Biochemist: How does a small helical protein grip a surface where hydrophobic patches lie among amides and charged side chains that water already solvates well? That is the problem posed by this DUF4142 domain-containing protein from Sphingobacterium.

The target sequence is: MNTILRTKLIIYYFTVLLTTSGLFYGCHHDNSTYNDNQGFINKAHSSLQLKIAAGNLAVQKGQADNIQDYGEEVVKEHSGTYEEIKEMAIANSWIVTEELLTTHQKKFSDLQEQEISKFDLAFAKLMVSSHEEVINLFQIASVNENGVYDTDVQTFARTTLPVLQSQLIGAKEILDQVDEI

The starting minibinder is: SSEKLEALKEANRKPYSWVIKQMMKDQMELAAEFMEYIAKNGGDADPEEIKKYQKRLEKQAKLLLMALALMQ

Modelled complex:
């Protein structure tokens, strides 16, 4: 029962993804608008999962209290943002894929494989670079200079930016504290 | 009640996101690490290390439950 249902959901998921891509391409011959919205969702979703997983790992492997505390806060904050992405995707009939981008998978694996004595520094550096990356993504969508993003994506990016910027400040603070060792 | 049981069955049928699966794996690995520490040291185990393991296990379990509630 569960295996058959999961197989049907997986097939449905792939069918919807393929149909949506083909339809959008066929309708415009220029599918930049569809690709831009879906591209944003995929990148944002992947970035949020990376940060949640890394933050949870910091609770497990973090040596300093501030590293563990920042990791816990990152999990809490970005889990809420993940829910907002799902709500927006449902409202627009967009698909949120389960897979991380290959670059994000690599970054997580590198952190996971760090020697315990180097974990705190590696985590702090990852949090700074990852938040800078996602802030850039959200800034582009919030400005929407070329009008390629739907209003829902633009609004989501604009309203989420303050949270991401606050988390970047926190990431820079823990990085500075680790470097003082 | 049978209503709670059916809700649990339905929750178990949903595909988990990559991050939820990773958090579950990390929880199991930390638990195994703690059990190995206890098995290795027995009565000689450092009470402060035990307290650290317990605290990390509790934090991860709370984070996993919260993520399940928010992301499923």
């Amino acid at each position: 029962m569960n295996t058959i249902l999961r197989t049907k959901l997986i097939i449905y998921y792939f069918t919807v993804l393929l149909t949506t891509s083909g339809l959008f391409y066929g309708c415009h011959h220029d599918n930049s608008t569809y690709n831009d919205n879906q591209g944003f969702i995929n990148k944002a979703h992947s970035s949020l999962q990376l940060k949640i997983a890394a933050g949870n790992l910091a609770v497990q492997k973090g040596q300093a209290d501030n590293i563990q505390d920042y990791g816990e806060e990152v999990v809490k904050e970005h889990s809420g943002t993940y829910e907002e992405i799902k709500e927006m995707a449902i409202a627009n009939s967009w698909i949120v894929t389960e897979e991380l981008l290959t670059t994000h998978q690599k970054k997580f694996s590198d952190l996971q494989e760090q020697e315990i004595s180097k974990f705190d520094l590696a985590f702090a550096k990852l949090m700074v670079s990852s938040h800078e990356e996602v802030i850039n993504l959200f800034q582009i969508a919030s400005v929407n200079e070329n009008g390629v993003y739907d209003t829902d994506v633009q609004t989501f990016a604009r309203t989420t930016l303050p949270v991401l910027q606050s988390q970047l400040i926190g990431a820079k603070e823990i990085l500075d504290q680790v470097d003082e060792i | 009640s049978s209503e709670k049981l059916e809700a649990l069955k339905e929750a178990n049928r949903k595909p988990y996101s990559w991050v939820i699966k990773q958090m579950m794996k990390d929880q199991m690995e930390l638990a195994a690490e703690f059990m190995e520490y206890i098995a290795k040291n027995g009565g000689d185990a450092d009470p402060e290390e035990i307290k650290k393991y317990q605290k990390r296990l509790e934090k991860q379990a709370k984070l996993l439950l919260m993520a399940l509630a928010l992301m499923q």

Structural biologist: All the structures and binding outcomes here are computed estimates, not measurements.

Biochemist: Each mutant builds on the running best, initially that minibinder. What's the effect of leucine 63 to phenylalanine?

Structural biologist: Negative, and strongly so in the prediction. Leu63, on binder helix 3, lies against target Val59, Glu72, Val75 and Lys76. The mutant cannot be placed reliably, perhaps because the ring is too bulky. Leucine stays.

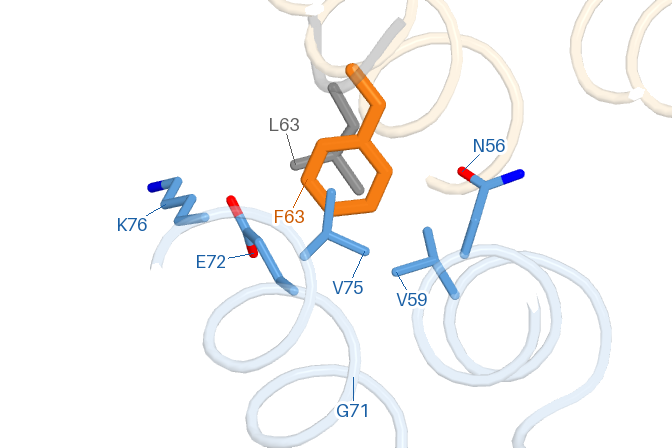
Leucine 63 to phenylalanine, overlaid on the earlier pose near target Val59, Glu72, Val75 and Lys76, with the old side chain gray, the new orange and target residues blue. These views use one predicted model apiece and draw its polar contacts as dashes; the description keeps to bonds found in a majority of the models.

Biochemist: Is binding better after lysine 4 to arginine with aspartate 26 to alanine?

Structural biologist: Better, yes, as modelled, and this becomes the running best. Neither residue at position 4 holds a target contact, while position 26, on helix 2, only grazes target Asn56 and Gln60. The pose shifts: binder Glu29 gains a hydrogen bond to target Gln60, and binder Trp18 loses its backbone bond to target Gln49. Small, neutral alanine may let helix 2 settle, though neither edit is tested alone.

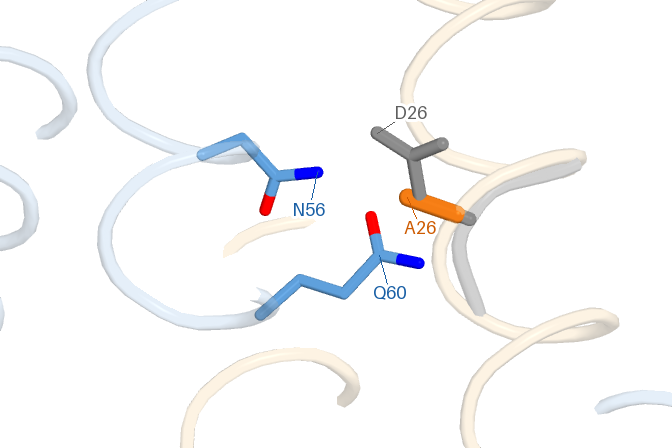
Aspartate 26 to alanine near target Asn56 and Gln60, with the old binder overlaid on the new pose.

Biochemist: How does leucine 30 to proline with glutamine 60 to valine compare with the running best?

Structural biologist: It is predicted to bind far more weakly and is dropped. Binder Leu30 rests against target Gln60, and the binder's own Gln60 hydrogen-bonds to the backbone of target Asn56. No dependable pose emerges for the mutant. Proline breaks helices and valine favors them little, so either could be responsible.

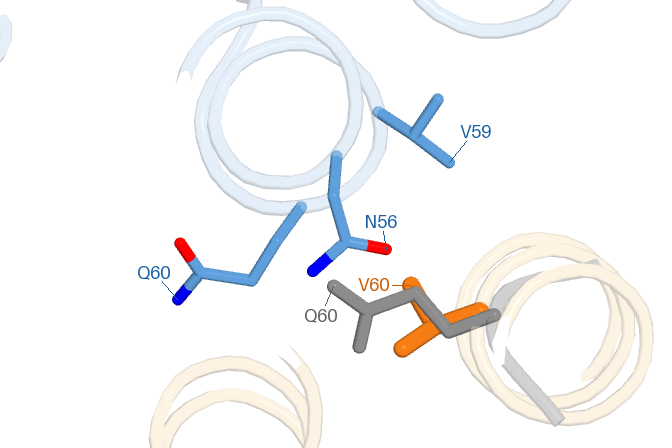
Binder glutamine 60 to valine, with target Asn56, Val59 and Gln60.

Biochemist: What's the effect of alanine 26 to leucine?

Structural biologist: Negative, by prediction, so alanine stays. Leucine reaches target Gln60 more fully, but binder Glu29 loses its hydrogen bond there and binder Arg56 rearranges its bonding. The bulk seems to disturb these polar contacts.

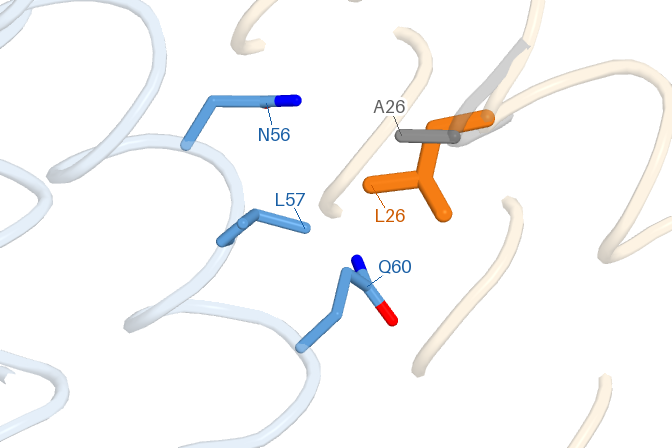
Alanine 26 to leucine, with target Asn56, Leu57 and Gln60.

Biochemist: Is binding better after methionine 35 to lysine with alanine 67 to glutamate?

Structural biologist: Not better; it is computed as about unchanged, and neither is kept. Position 35 stays off the interface. Binder Glu67 hydrogen-bonds to target Ser79, which alanine only skims, but the pose moves and binder Val19 loses its backbone bond to target Gln49. Gains and losses may cancel.

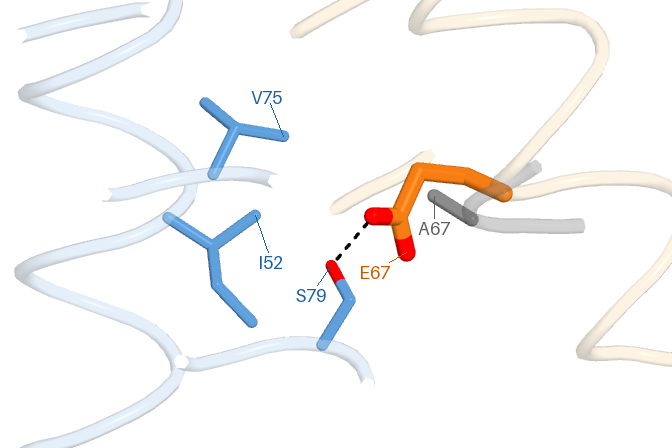
Alanine 67 to glutamate, with target Ile52, Val75 and Ser79.

Biochemist: Describe the mutant with leucine 63 to isoleucine and leucine 64 to aspartate.

Structural biologist: Its modelled binding is far weaker, so it is discarded. Ile63 keeps target Glu72 and Val75 but trades Lys76 for Val59. Asp64 brushes target Asn56, where leucine has no lasting contact. In the shifted pose, binder Lys59 loses its salt bridge to target Glu72. Either the altered branching or the new charge could unsettle helix 3.

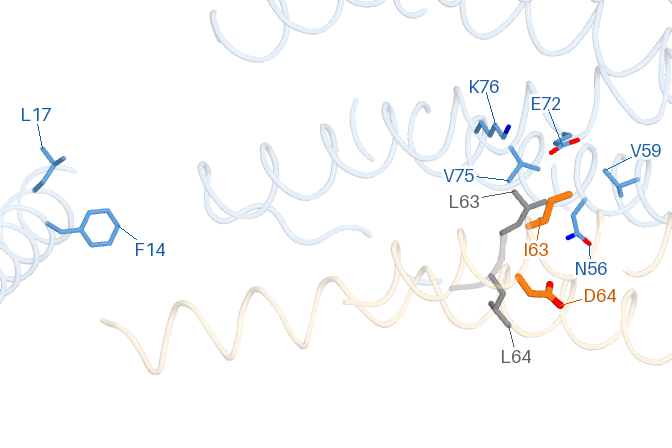
Leucine 63 to isoleucine and leucine 64 to aspartate, with target residues including Asn56, Val59, Glu72, Val75 and Lys76.

Biochemist: What does glutamate 29 to leucine do?

Structural biologist: Negative, with a large predicted loss, so glutamate stays. Leucine cannot replace the carboxylate's hydrogen bond to target Gln60, and the pose shifts. That suggests the bond helps position helix 2.

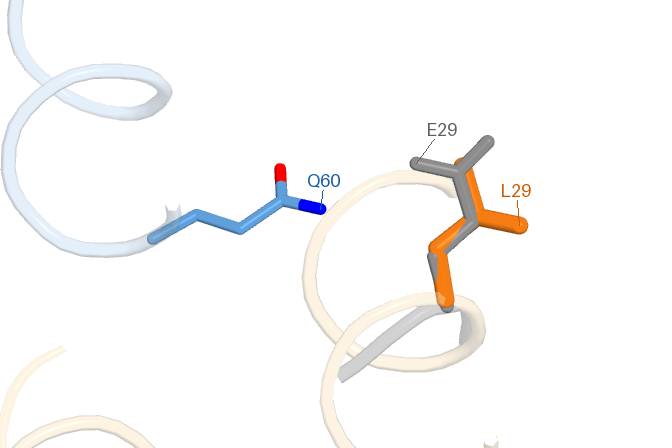
Glutamate 29 to leucine, with target Gln60.

Biochemist: Is binding better after the binder's glutamine 60 to methionine?

Structural biologist: Better, yes, in the prediction, making this the running best. Methionine gives up the bond to target Asn56's backbone but still lies against target Val59 and Gln60. Binder Leu8 also gains contact with target Ser93 and Ile95. A flexible, nonpolar side chain may be cheaper to bury here than an amide.

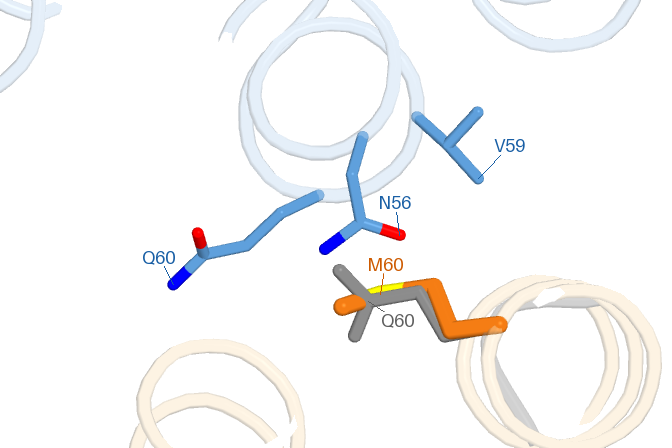
Binder glutamine 60 to methionine, with target Asn56, Val59 and Gln60.

Biochemist: How does arginine 4 to valine with tyrosine 16 to phenylalanine compare?

Structural biologist: It is expected to bind much as the running best does, and is not adopted. Position 4 still has no stable partner. Loop residue 16 exchanges contact with target Ser21 for glancing approaches to Leu23 and Tyr25, so its hydroxyl appears dispensable.

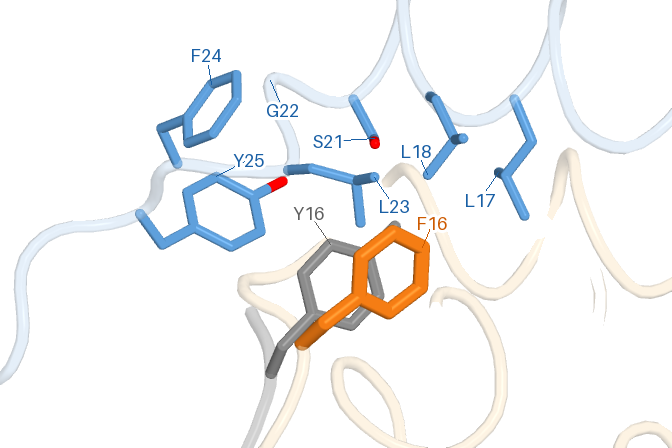
Tyrosine 16 to phenylalanine, with target residues including Ser21, Leu23 and Tyr25.

Biochemist: With binder Met60 in place, what's the effect of alanine 26 to leucine?

Structural biologist: Strongly negative, as computed. Leucine presses against target Leu57 and Gln60, but binder Glu29 again loses its hydrogen bond. The added packing apparently cannot compensate, and alanine remains.

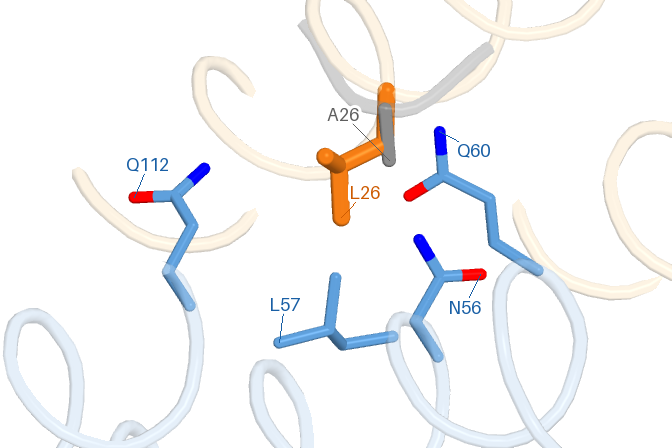
Alanine 26 to leucine, with target Asn56, Leu57, Gln60 and Gln112.

Biochemist: Is binding better after methionine 23 to tyrosine with leucine 63 to arginine?

Structural biologist: No, it's predicted to be far worse, and both are dropped. Binder Met23 sits against target Asn56, and Leu63 against target Glu72, Val75 and Lys76. The mutant's placement is too uncertain to read contacts from. A bulky ring or a partly buried charge could be the cause.

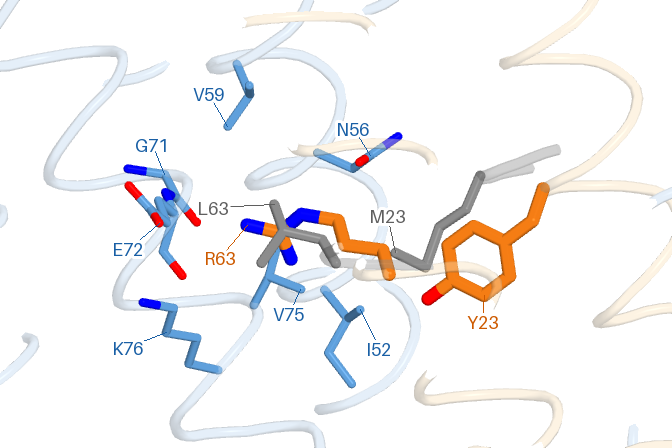
Methionine 23 to tyrosine and leucine 63 to arginine, overlaid on the earlier pose near target Asn56, Glu72, Val75 and Lys76.

Biochemist: Describe how the methionine 71 to glutamine mutant binds.

Structural biologist: About like the running best, by prediction, so methionine stays. Met71 nestles against target Ile52, Ser79 and Tyr82, whereas glutamine merely grazes target Lys86. New contacts elsewhere, including binder Arg4's hydrogen bond to target Ser93, may offset that loss.

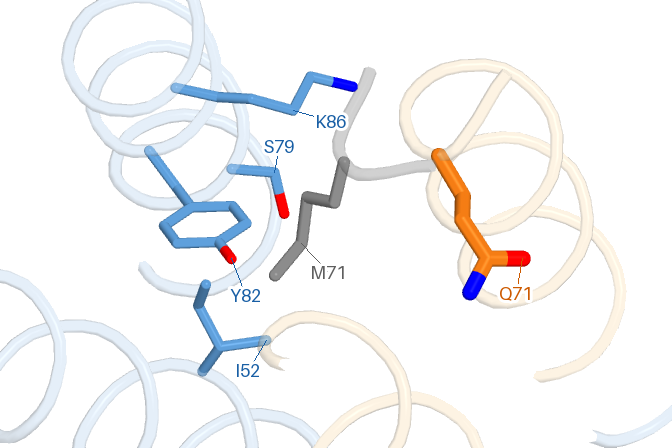
Methionine 71 to glutamine, with target Ile52, Ser79, Tyr82 and Lys86.

Biochemist: And asparagine 12 to glutamine?

Structural biologist: Neutral, as modelled, and not kept. Asn12, on binder helix 1, only skirts the target around Trp94 and Val96, and glutamine finds no lasting partner. There is probably little to lose.

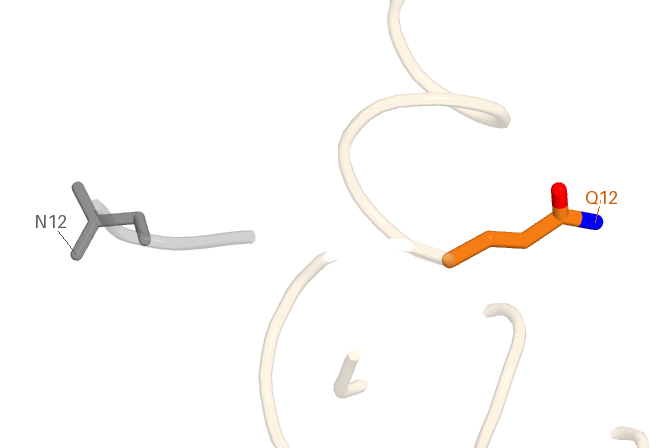
Asparagine 12 to glutamine, with the old binder overlaid on the new pose and no target residue close enough to draw.

Biochemist: Is binding better after lysine 9 to leucine with leucine 70 to phenylalanine?

Structural biologist: Not better; predicted binding is about the same, so the running best stands. Position 9 loses contact with target Ile90, while the ring at 70 keeps target Ser79 and Glu83 and adds Gly80. These changes may balance.

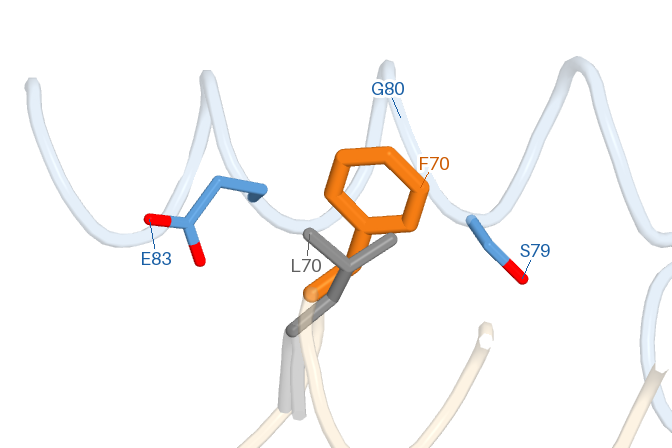
Leucine 70 to phenylalanine near target Ser79, Gly80 and Glu83, with the old binder overlaid on the new pose.

Biochemist: How does alanine 26 to leucine with leucine 30 to isoleucine compare?

Structural biologist: It is computed to bind far more weakly and is set aside. Both new side chains lean on target Gln60, which their predecessors hardly reach, and binder Glu29 loses its bond there. Crowding is a plausible reason.

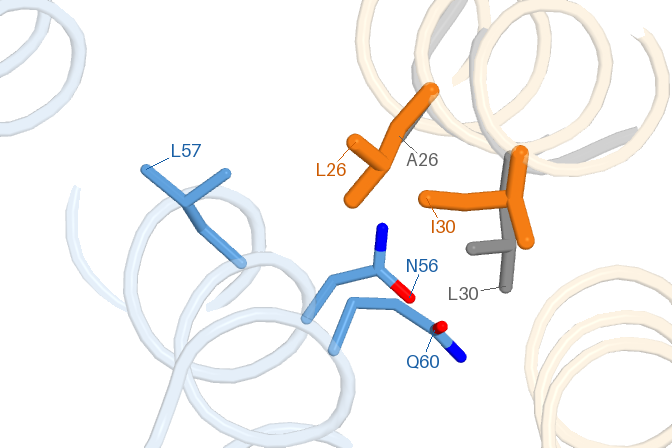
Alanine 26 to leucine and leucine 30 to isoleucine, with target Asn56, Leu57 and Gln60.

Biochemist: What's the effect of leucine 30 to threonine with lysine 59 to arginine?

Structural biologist: Positive, in the prediction, and both are kept. Thr30 hydrogen-bonds to target Gln60, which leucine only brushes. Arg59 preserves lysine's salt bridge to target Glu72, adds one to target Asp69 and hydrogen-bonds to target Gln68, as its broad guanidinium group allows. The pose also shifts, and the credit cannot be divided.

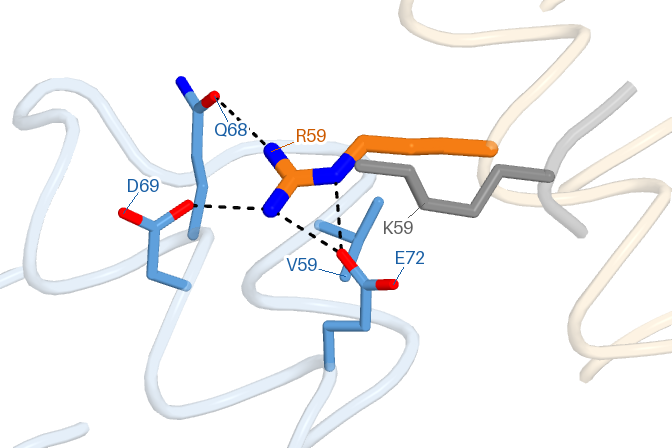
Lysine 59 to arginine, with target Val59, Gln68, Asp69 and Glu72.

Biochemist: Which design is best overall?

Structural biologist: That one, carrying Arg4, Ala26, Thr30, Arg59 and Met60. It is predicted to bind far better than the start, with a confidently modelled interface.

Its sequence is: SSERLEALKEANRKPYSWVIKQMMKAQMETAAEFMEYIAKNGGDADPEEIKKYQKRLERMAKLLLMALALMQ

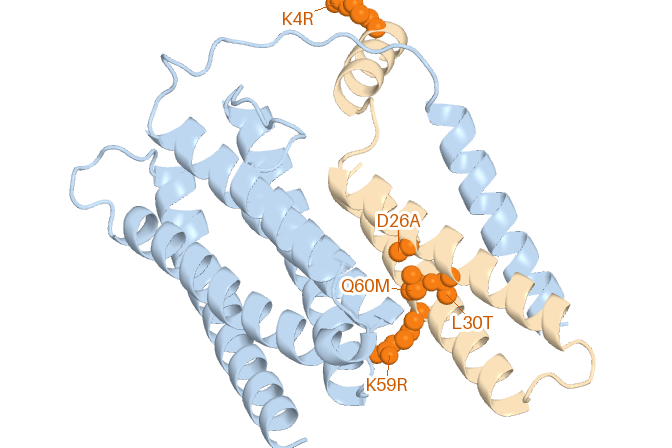
The final complex, with the target pale blue, the binder pale orange and side chains that differ from the start as orange spheres.

Biochemist: So what does this target want from a binder?

Structural biologist: The predictions favor nonpolar packing bordered by matched polar groups. Binder Trp18 and Val19 cover the area around target Gln49 and Ala53, though neither is varied. Binder Met60 suits target Val59, and Leu63 fits beside target Val75. Target Gln60 is best served by hydrogen-bonding partners at binder positions 29 and 30, with a small residue at 26, while target Asp69 and Glu72 pair with binder Arg59. Positions 70 and 71 appear more tolerant.

The predictions disfavor leucine at binder position 26 or 29 and phenylalanine at 63. Paired edits also cast doubt on other replacements for Leu63 and on residues that destabilize the contacting helices. Above all, they argue against adding packing at the expense of binder Glu29's hydrogen bond to target Gln60.